The target, a DUF2935 domain-containing protein from Bacilli, had this sequence: MNYWMNAIIDRLETAYRTRFNMKASLVFLNDAHQDSIELVKQMGSEANQDCKEFLDLFMSTRDLFIQQLVDRYPSNYHDVEVQIEKLKTYSI

The starting binder, a nanobody, had this sequence: QVQLVESGGGLVRPGGSLRLSCAASGSIFSKYAMGWYRQAPGKQRELVARILSKGFTRYADSVKGRFTISRDNAKNAVYLQMNSLKPEDTAVYYCNANKRRNRDDNYWGQGTQVTVSS

Structure prediction before any mutation:
């Protein structure tokens, strides 16, 4: 579980660093989504509350991030950055 | 390369308080996520509380509102304030330091016993 959680977090951080290039950032968010599918597969044999909470927060973070990337209105990305830090509390 | 030493454990009655301390040697403390884990006999080690280098925290549901993790980077120390202790909190408590993505940068202390009993 730590492997896939760390992979997802790394993809999100890379997407954050490239947030002013929408195409690049969306690729990294898609990669994070693919990694989350692998985490769900692993969870099916070791389901626990922390993994569920991580996945819920990840999906919320991804949706917010996509909204900020496609939104013509100036984005501050602060809420995305905070949520990425919260995700880090789940993995070693 | 990093040594962690826990202190502050002991015997306490239900409803009491204890403060655990973890001292780190090696001057790498500010870059690490720090945590407290516990293990009761016959059970798996579980997270109690974690604090990131940037100060974000997470708690096990069973301790929320009763326990508080804090860190002092100047003193290379992390603390766990444990209030309203219950018999179910009886365990060996371990300090942990880790950097995410660095498999070999995961350090544990020796543990300190906390016993909550009448």
């Amino acid at each position: 579980m730590n492997y896939w959680m760390n992979a997802i977090i790394d993809r999100l951080e890379t997407a954050y660093r490239t947030r002013f290039n929408m195409k690049a950032s969306l690729v990294f968010l898609n990669d994070a989504h693919q990694d989350s599918i692998e985490l769900v597969k692993q969870m099916g044999s070791e389901a626990n509350q922390d993994c569920k909470e991580f996945l819920d927060l990840f999906m919320s973070t991804r949706d917010l991030f996509i909204q900020q990337l496609v939104d013509r209105y100036p984005s501050n990305y602060h809420d995305v950055e905070v949520q990425i830090e919260k995700l880090k509390t789940y993995s070693i | 390369q990093v040594q962690l030493v826990e202190s502050g454990g002991g015997l306490v009655r239900p409803g009491g308080s204890l403060r655990l301390s973890c001292a780190a040697s090696g001057s790498i403390f500010s870059k690490y996520a720090m945590g407290w884990y516990r293990q009761a006999p016959g059970k798996q080690r579980e997270l109690v509380a974690r604090i990131l280098s940037k100060g974000f925290t997470r708690y096990a549901d069973s301790v929320k509102g009763r326990f508080t993790i804090s860190r002092d980077n100047a003193k290379n120390a992390v603390y766990l304030q444990m209030n309203s202790l219950k018999p179910e909190d009886t365990a060996v408590y371990y300090c942990n330091a880790n950097k995410r993505r660095n498999r070999d940068d995961n350090y544990w202390g020796q543990g300190t016993q906390v016993t909550v009993s009448s």

The site on the target included an N-terminal helical patch (Asn6, Ile9, Asp10, Glu13), the acidic Asp50 and Glu53, and a helical stretch from Val82 to Tyr90 that ended in a loop at Ser91 and Ile92. The nanobody faced it mainly with CDR2 and CDR3. Residues are numbered sequentially along each chain, not by an antibody scheme. All structures and outcomes here are predictions, with no measured affinity behind them. Every swap was made in the binder, and each step was compared with the running best.

The first step, Arg50Ile in CDR2, matched the starting design in silico. Arginine had rested against the target's Thr89 and Ile92 and hydrogen-bonded to the backbone of Ser91. Isoleucine kept only the Ile92 contact, while the binder's Arg58 gained a hydrogen bond to Thr89, perhaps offsetting the loss. The start remained the running best.

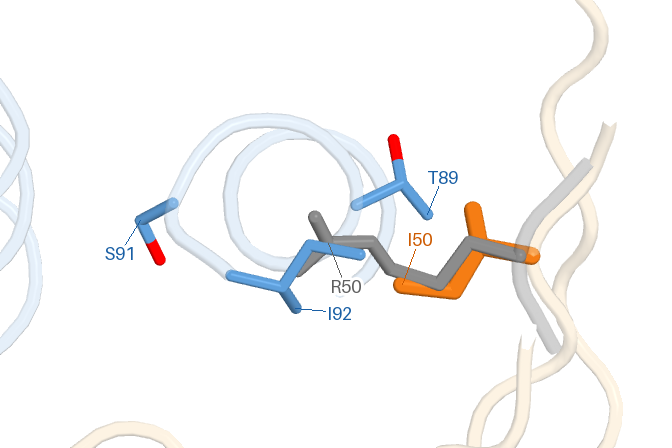
Arg50Ile beside the target's Thr89, Ser91 and Ile92, with the old side chain gray, the new one orange and target residues blue. These views use one predicted model apiece and draw its polar contacts as dashes; the text follows the consensus of the predictions, so the two can differ.

Arg58Leu, also in CDR2, underperformed by a wide margin. Arginine had formed a salt bridge with the target's Asp50, hydrogen-bonded to the Thr89 backbone and lain against Thr89 and Tyr90. Leucine offers a greasy surface but neither charge nor a side-chain hydrogen-bond donor, which may explain why the variant could not be placed reliably.

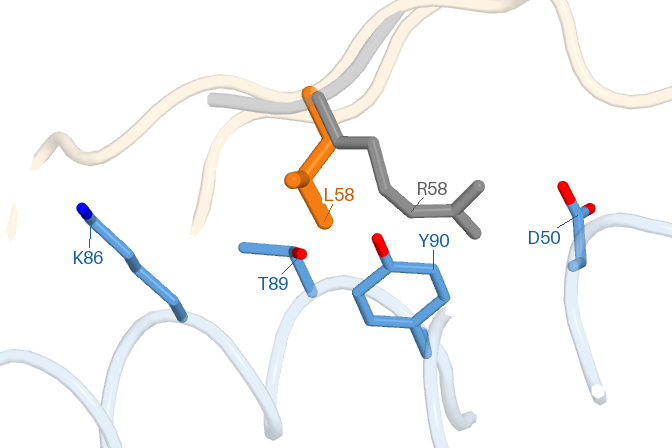
Arg58Leu, laid onto the earlier pose, with the target's Asp50, Thr89 and Tyr90.

Thr57Gln, next door, made no real difference in silico. Both side chains only grazed the target's Thr89, so the longer amide apparently found nothing useful to reach. It was not kept.

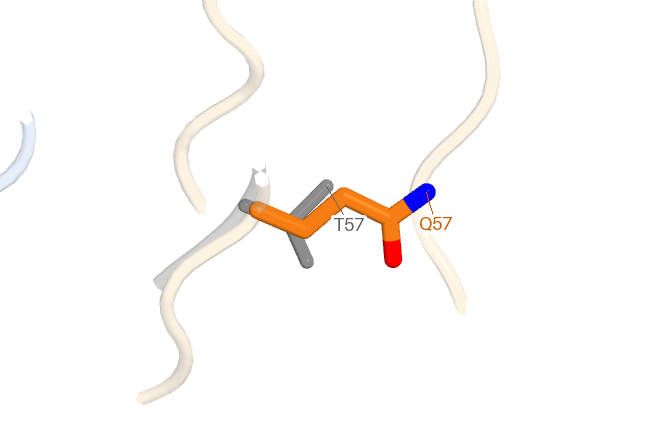
Thr57Gln, with no target residue near enough to draw.

The next step combined Arg50Leu, Phe56Tyr and Arg58Lys in CDR2 and greatly underperformed the start. No dependable binding mode emerged. Lysine kept the charge that had paired with the target's Asp50, but it is shorter than arginine and lacks the flat guanidinium group that can bond in several directions. That may have mattered, although the swaps could not be judged separately.

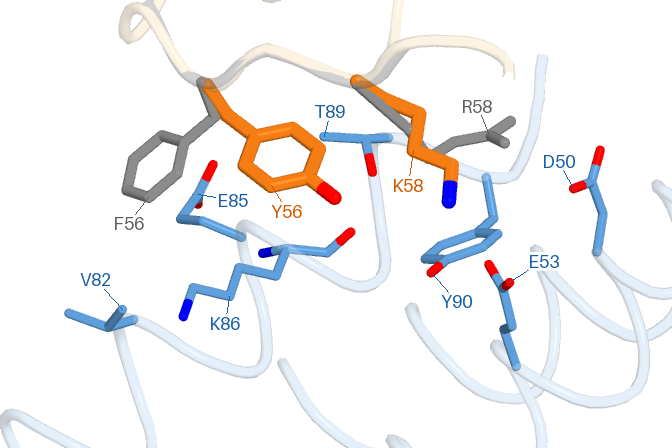
Arg58Lys and Phe56Tyr, laid onto the earlier pose, near the target's Asp50, Glu85, Thr89 and Tyr90.

Lys54His and Arg58Thr in CDR2, with Asn98Trp in CDR3, also underperformed heavily. The original residues had supplied salt bridges to the target's Glu85 and Asp50 and a contact with Ile92, respectively. Mostly neutral histidine and short threonine are poor partners for carboxylates, and tryptophan needs much more room than asparagine. The pose was too uncertain to show which mattered.

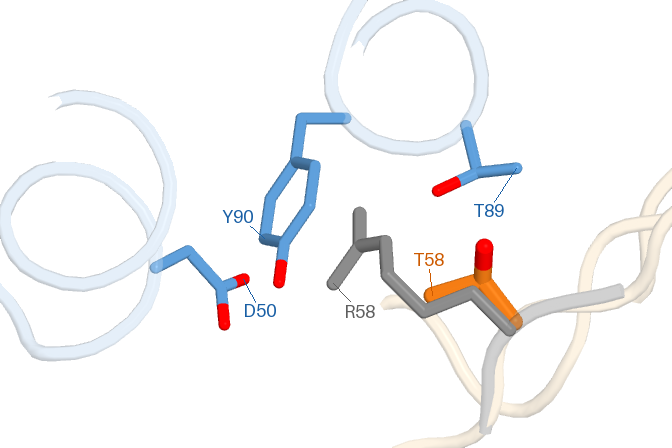
Arg58Thr, laid onto the earlier pose, with the target's Asp50, Thr89 and Tyr90.

With Thr57Val and the CDR3 swap Arg101Tyr, the design underperformed in silico. Thr57 had been marginal to the interface, whereas Arg101 had formed a salt bridge with the target's Asp10. The variant had no trustworthy placement, leaving open whether the lost charge, the added ring or the valine was responsible.

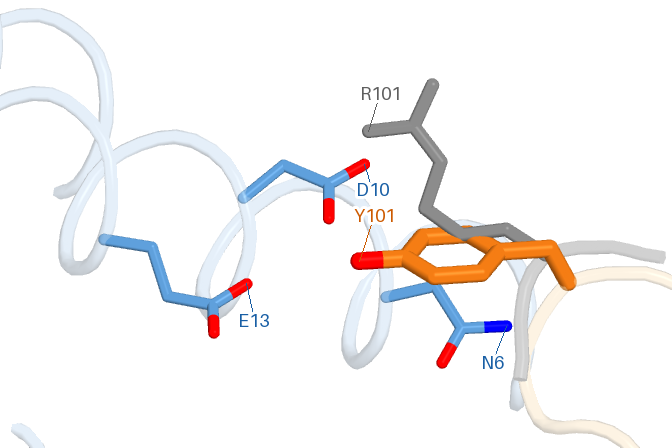
Arg101Tyr near the target's Asn6, Asp10 and Glu13.

Arg58Ser on its own underperformed severely, and its position on the target was again unresolved. Serine can hydrogen-bond, but it is uncharged and far too short to span the target's Asp50, Thr89 and Tyr90. Taken with the leucine result, this suggested that the position needed reach and positive charge together.

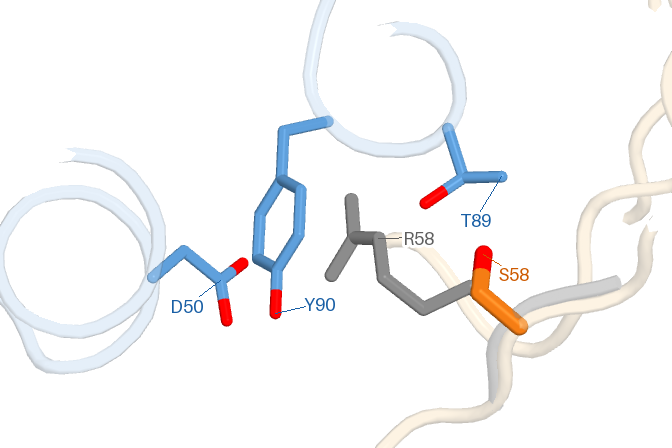
Arg58Ser, laid onto the earlier pose, with the target's Asp50, Thr89 and Tyr90.

Phe56Tyr alone performed on a par with the start. Either ring leaned against the target's Glu85, and the added hydroxyl found no evident partner. Elsewhere, the binder's Arg58 gained a hydrogen bond to Thr89 and its Arg101 touched Asn6, without net benefit. The swap was not kept, but it seemed an unlikely cause of the earlier setback that included it.

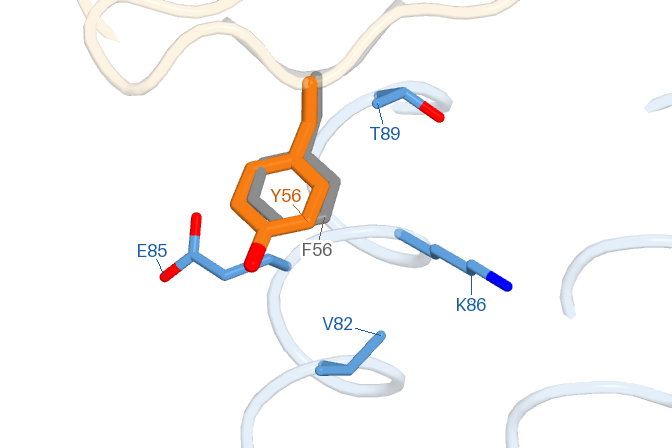
Phe56Tyr among the target's Val82, Glu85, Lys86 and Thr89.

A step joining Ser53Ile in CDR2 with Asn98Gly and Arg100Ser in CDR3 underperformed, yielding no credible pose. Ser53 had made no lasting contact, and Asn98 had touched the target's Ile92. Arg100 had done much more, forming salt bridges with Asp10 and Glu13, hydrogen-bonding to the Asn6 backbone and lying along Asn6, Ile9 and Ile92. Its loss was the likeliest cause, even though serine removed a positive charge from beside the target's Lys88.

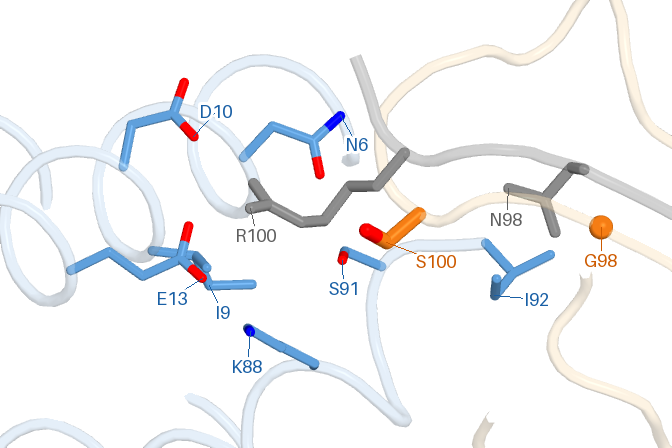
Arg100Ser and Asn98Gly near the target's Asn6, Ile9, Asp10, Glu13 and Ile92.

Leu52Tyr, Phe56Leu and Arg58Trp together underperformed by a large margin and could not be docked convincingly. They changed the shapes presented to the target's Lys88, Thr89 and Glu85 and removed the charge facing Asp50. Losing Arg58 could have sufficed, so little was learned about the other positions.

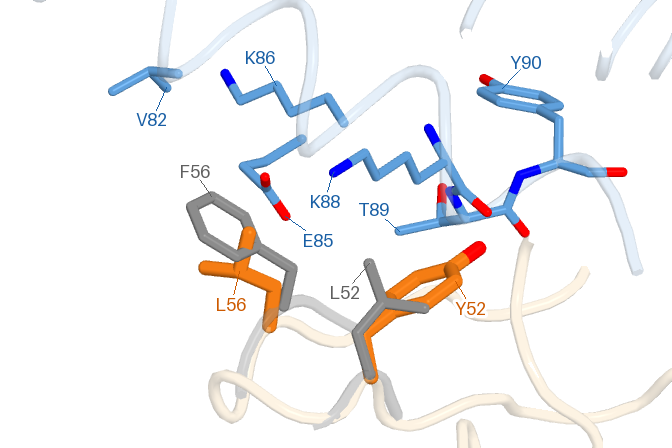
Leu52Tyr and Phe56Leu, laid onto the earlier pose, along the target's Glu85, Lys88 and Thr89.

Phe56Arg, Asn98Phe and Arg101Asn sharply underperformed as a set. They replaced the ring against the target's Glu85, added bulk beside Ile92 and gave up a salt bridge to Asp10. Arginine at 56 might have paired with Glu85, but it might equally have been repelled by the target's nearby Lys86. No reliable pose was available to decide.

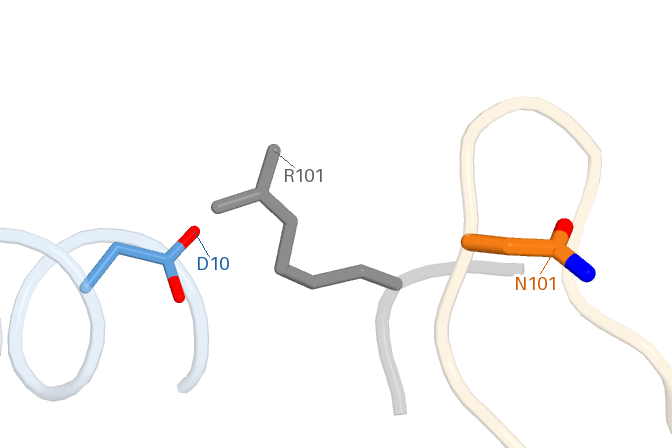
Arg101Asn, laid onto the earlier pose, with the target's Asp10.

Ser53Pro with Asn98Gly outperformed the start in silico and became the running best. Proline, like serine, stayed clear of the target, and glycine only brushed Ile92. Around them, the binder's Ala33 met Ile92 and its Phe56 reached Val82. Its Arg50 moved a hydrogen bond from the Ser91 backbone to that of Thr89, where Arg58 lost one. Proline may have stiffened CDR2 while glycine made room, but neither was tested alone.

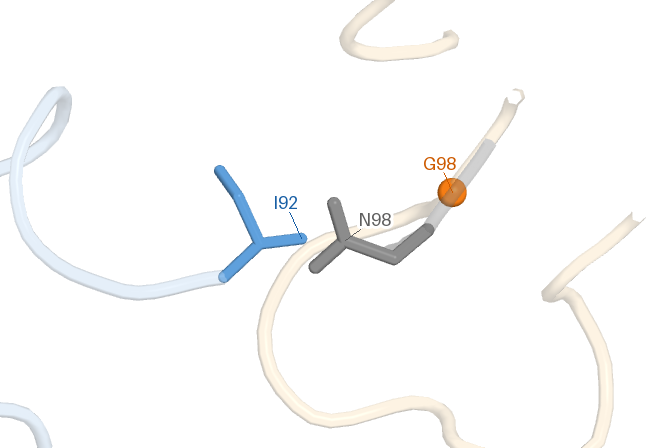
Asn98Gly beside the target's Ile92.

Gly98Tyr underperformed this new running best and was dropped. The ring did settle against the target's Ile92, but the binder's Ala33 lost its contact there. Arg58 regained its bond to the Thr89 backbone while losing a salt bridge to the target's Glu53 and a hydrogen bond to Tyr90. In this setting, the local gain apparently did not repay the shifts elsewhere.

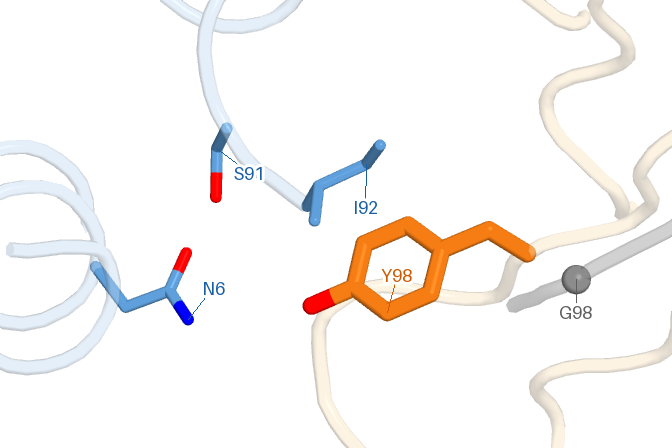
Gly98Tyr near the target's Asn6, Ser91 and Ile92.

The combination of Arg50Ser, Lys54His and Arg100Phe underperformed drastically, with no settled binding mode. Arg50 had been holding the target's Thr89 and Ile92, Lys54 had paired with Glu81 and Glu85, and Arg100 with Asp10 and Glu13. Stripping so much positive charge from a binder facing acidic patches was a plausible cause, though no single swap could be blamed.

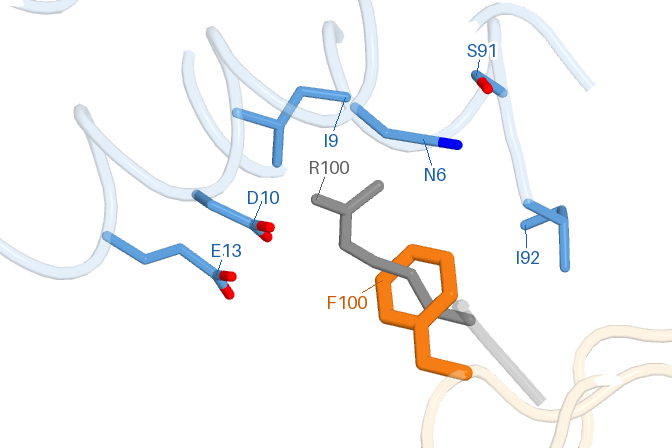
Arg100Phe, laid onto the earlier pose, with the target's Asn6, Ile9, Asp10 and Glu13.

Arg101Gly outperformed the running best and was carried forward. Arginine had touched the target's Asp10 and formed a salt bridge with it, whereas glycine made no persistent contact, so the contacts did not explain the gain. Glycine may have eased the CDR3 backbone while Arg100 continued to serve Asp10. The earlier setbacks involving tyrosine or asparagine here were therefore unlikely to reflect the lost salt bridge alone.

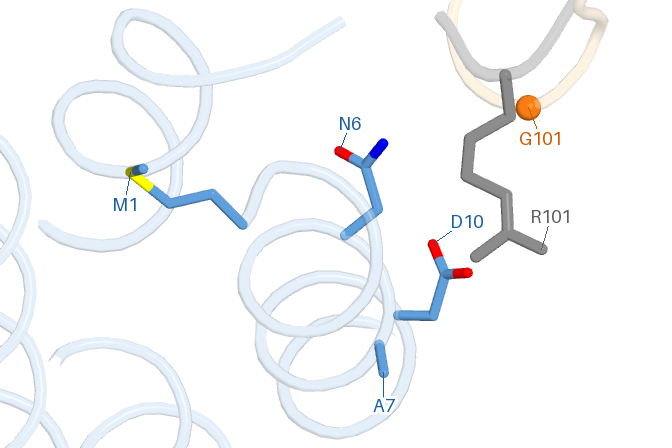
Arg101Gly near the target's Asn6, Ala7 and Asp10.

Lys31Ser in CDR1, together with Gly98Tyr and Lys99Ile in CDR3, outperformed the running best in silico, and all three were kept. Ser31 and Ile99 lay off the interface, although Lys99 had skimmed the target's Ile92. This time Tyr98 both rested on Ile92 and hydrogen-bonded to the Ser91 backbone. The binder's Arg58 recovered its bond to the Thr89 backbone, while Ala33 and Arg50 let go of Ile92 and Lys54 of Glu81. Since tyrosine alone had underperformed, its value probably depended on the accompanying swaps or on Gly101.

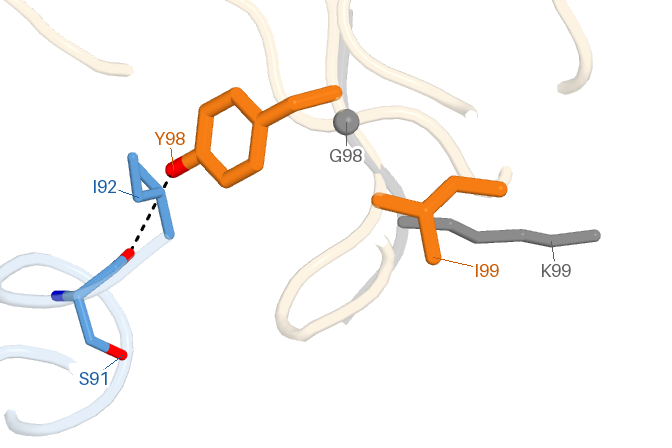
Gly98Tyr and Lys99Ile with the target's Ser91 and Ile92.

Thr57Ser with Arg100Tyr underperformed by a wide margin, and the pose became indeterminate. Thr57 had hardly met the target. Arg100 had bridged to the target's Asp10 and Glu13, hydrogen-bonded to Asn6 and stretched along Ile9, Lys88 and Ile92. Tyrosine cannot supply that charge pairing, making it the more probable cause.

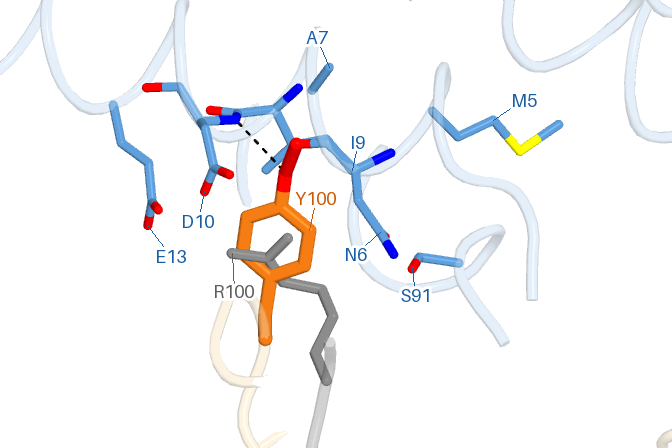
Arg100Tyr, laid onto the earlier pose, with the target's Asn6, Ile9, Asp10 and Glu13.

The overall best design carried Lys31Ser, Ser53Pro, Asn98Tyr, Lys99Ile and Arg101Gly. It far outperformed the start in silico, although its predicted interface was only moderately confident.

Its sequence was: QVQLVESGGGLVRPGGSLRLSCAASGSIFSSYAMGWYRQAPGKQRELVARILPKGFTRYADSVKGRFTISRDNAKNAVYLQMNSLKPEDTAVYYCNAYIRGNRDDNYWGQGTQVTVSS

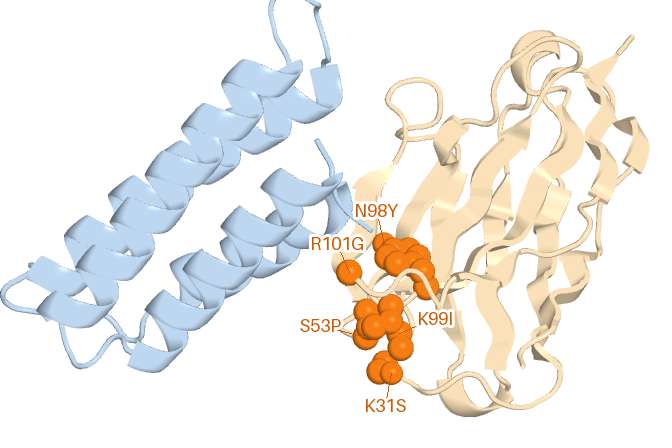
The final complex, with the target pale blue, the binder pale orange and the side chains that differ from the start as orange spheres.

Against this target, the predictions favored long, positively charged side chains that could reach a carboxylate while lying along the surface. The clearest case was the binder's Arg58, facing the target's Asp50, Thr89 and Tyr90. Arg100, facing Asp10 and Glu13, appeared similarly important, though it was only replaced alongside other swaps. Every design lacking either arginine underperformed, so small, aliphatic or aromatic replacements there were disfavored.

The best design also kept Lys54 against the target's Glu85, Leu52 against Lys88 and Thr89, and a ring at 56 against Val82, Glu85 and Lys86, where phenylalanine and tyrosine had performed alike. Position 50 accepted arginine or isoleucine near the target's C-terminal residues. Beyond these positions, the predictions favored glycine over a further arginine at 101, proline at 53 as part of a pair of swaps, and tyrosine at 98 against Ser91 and Ile92 only when other residues had changed as well.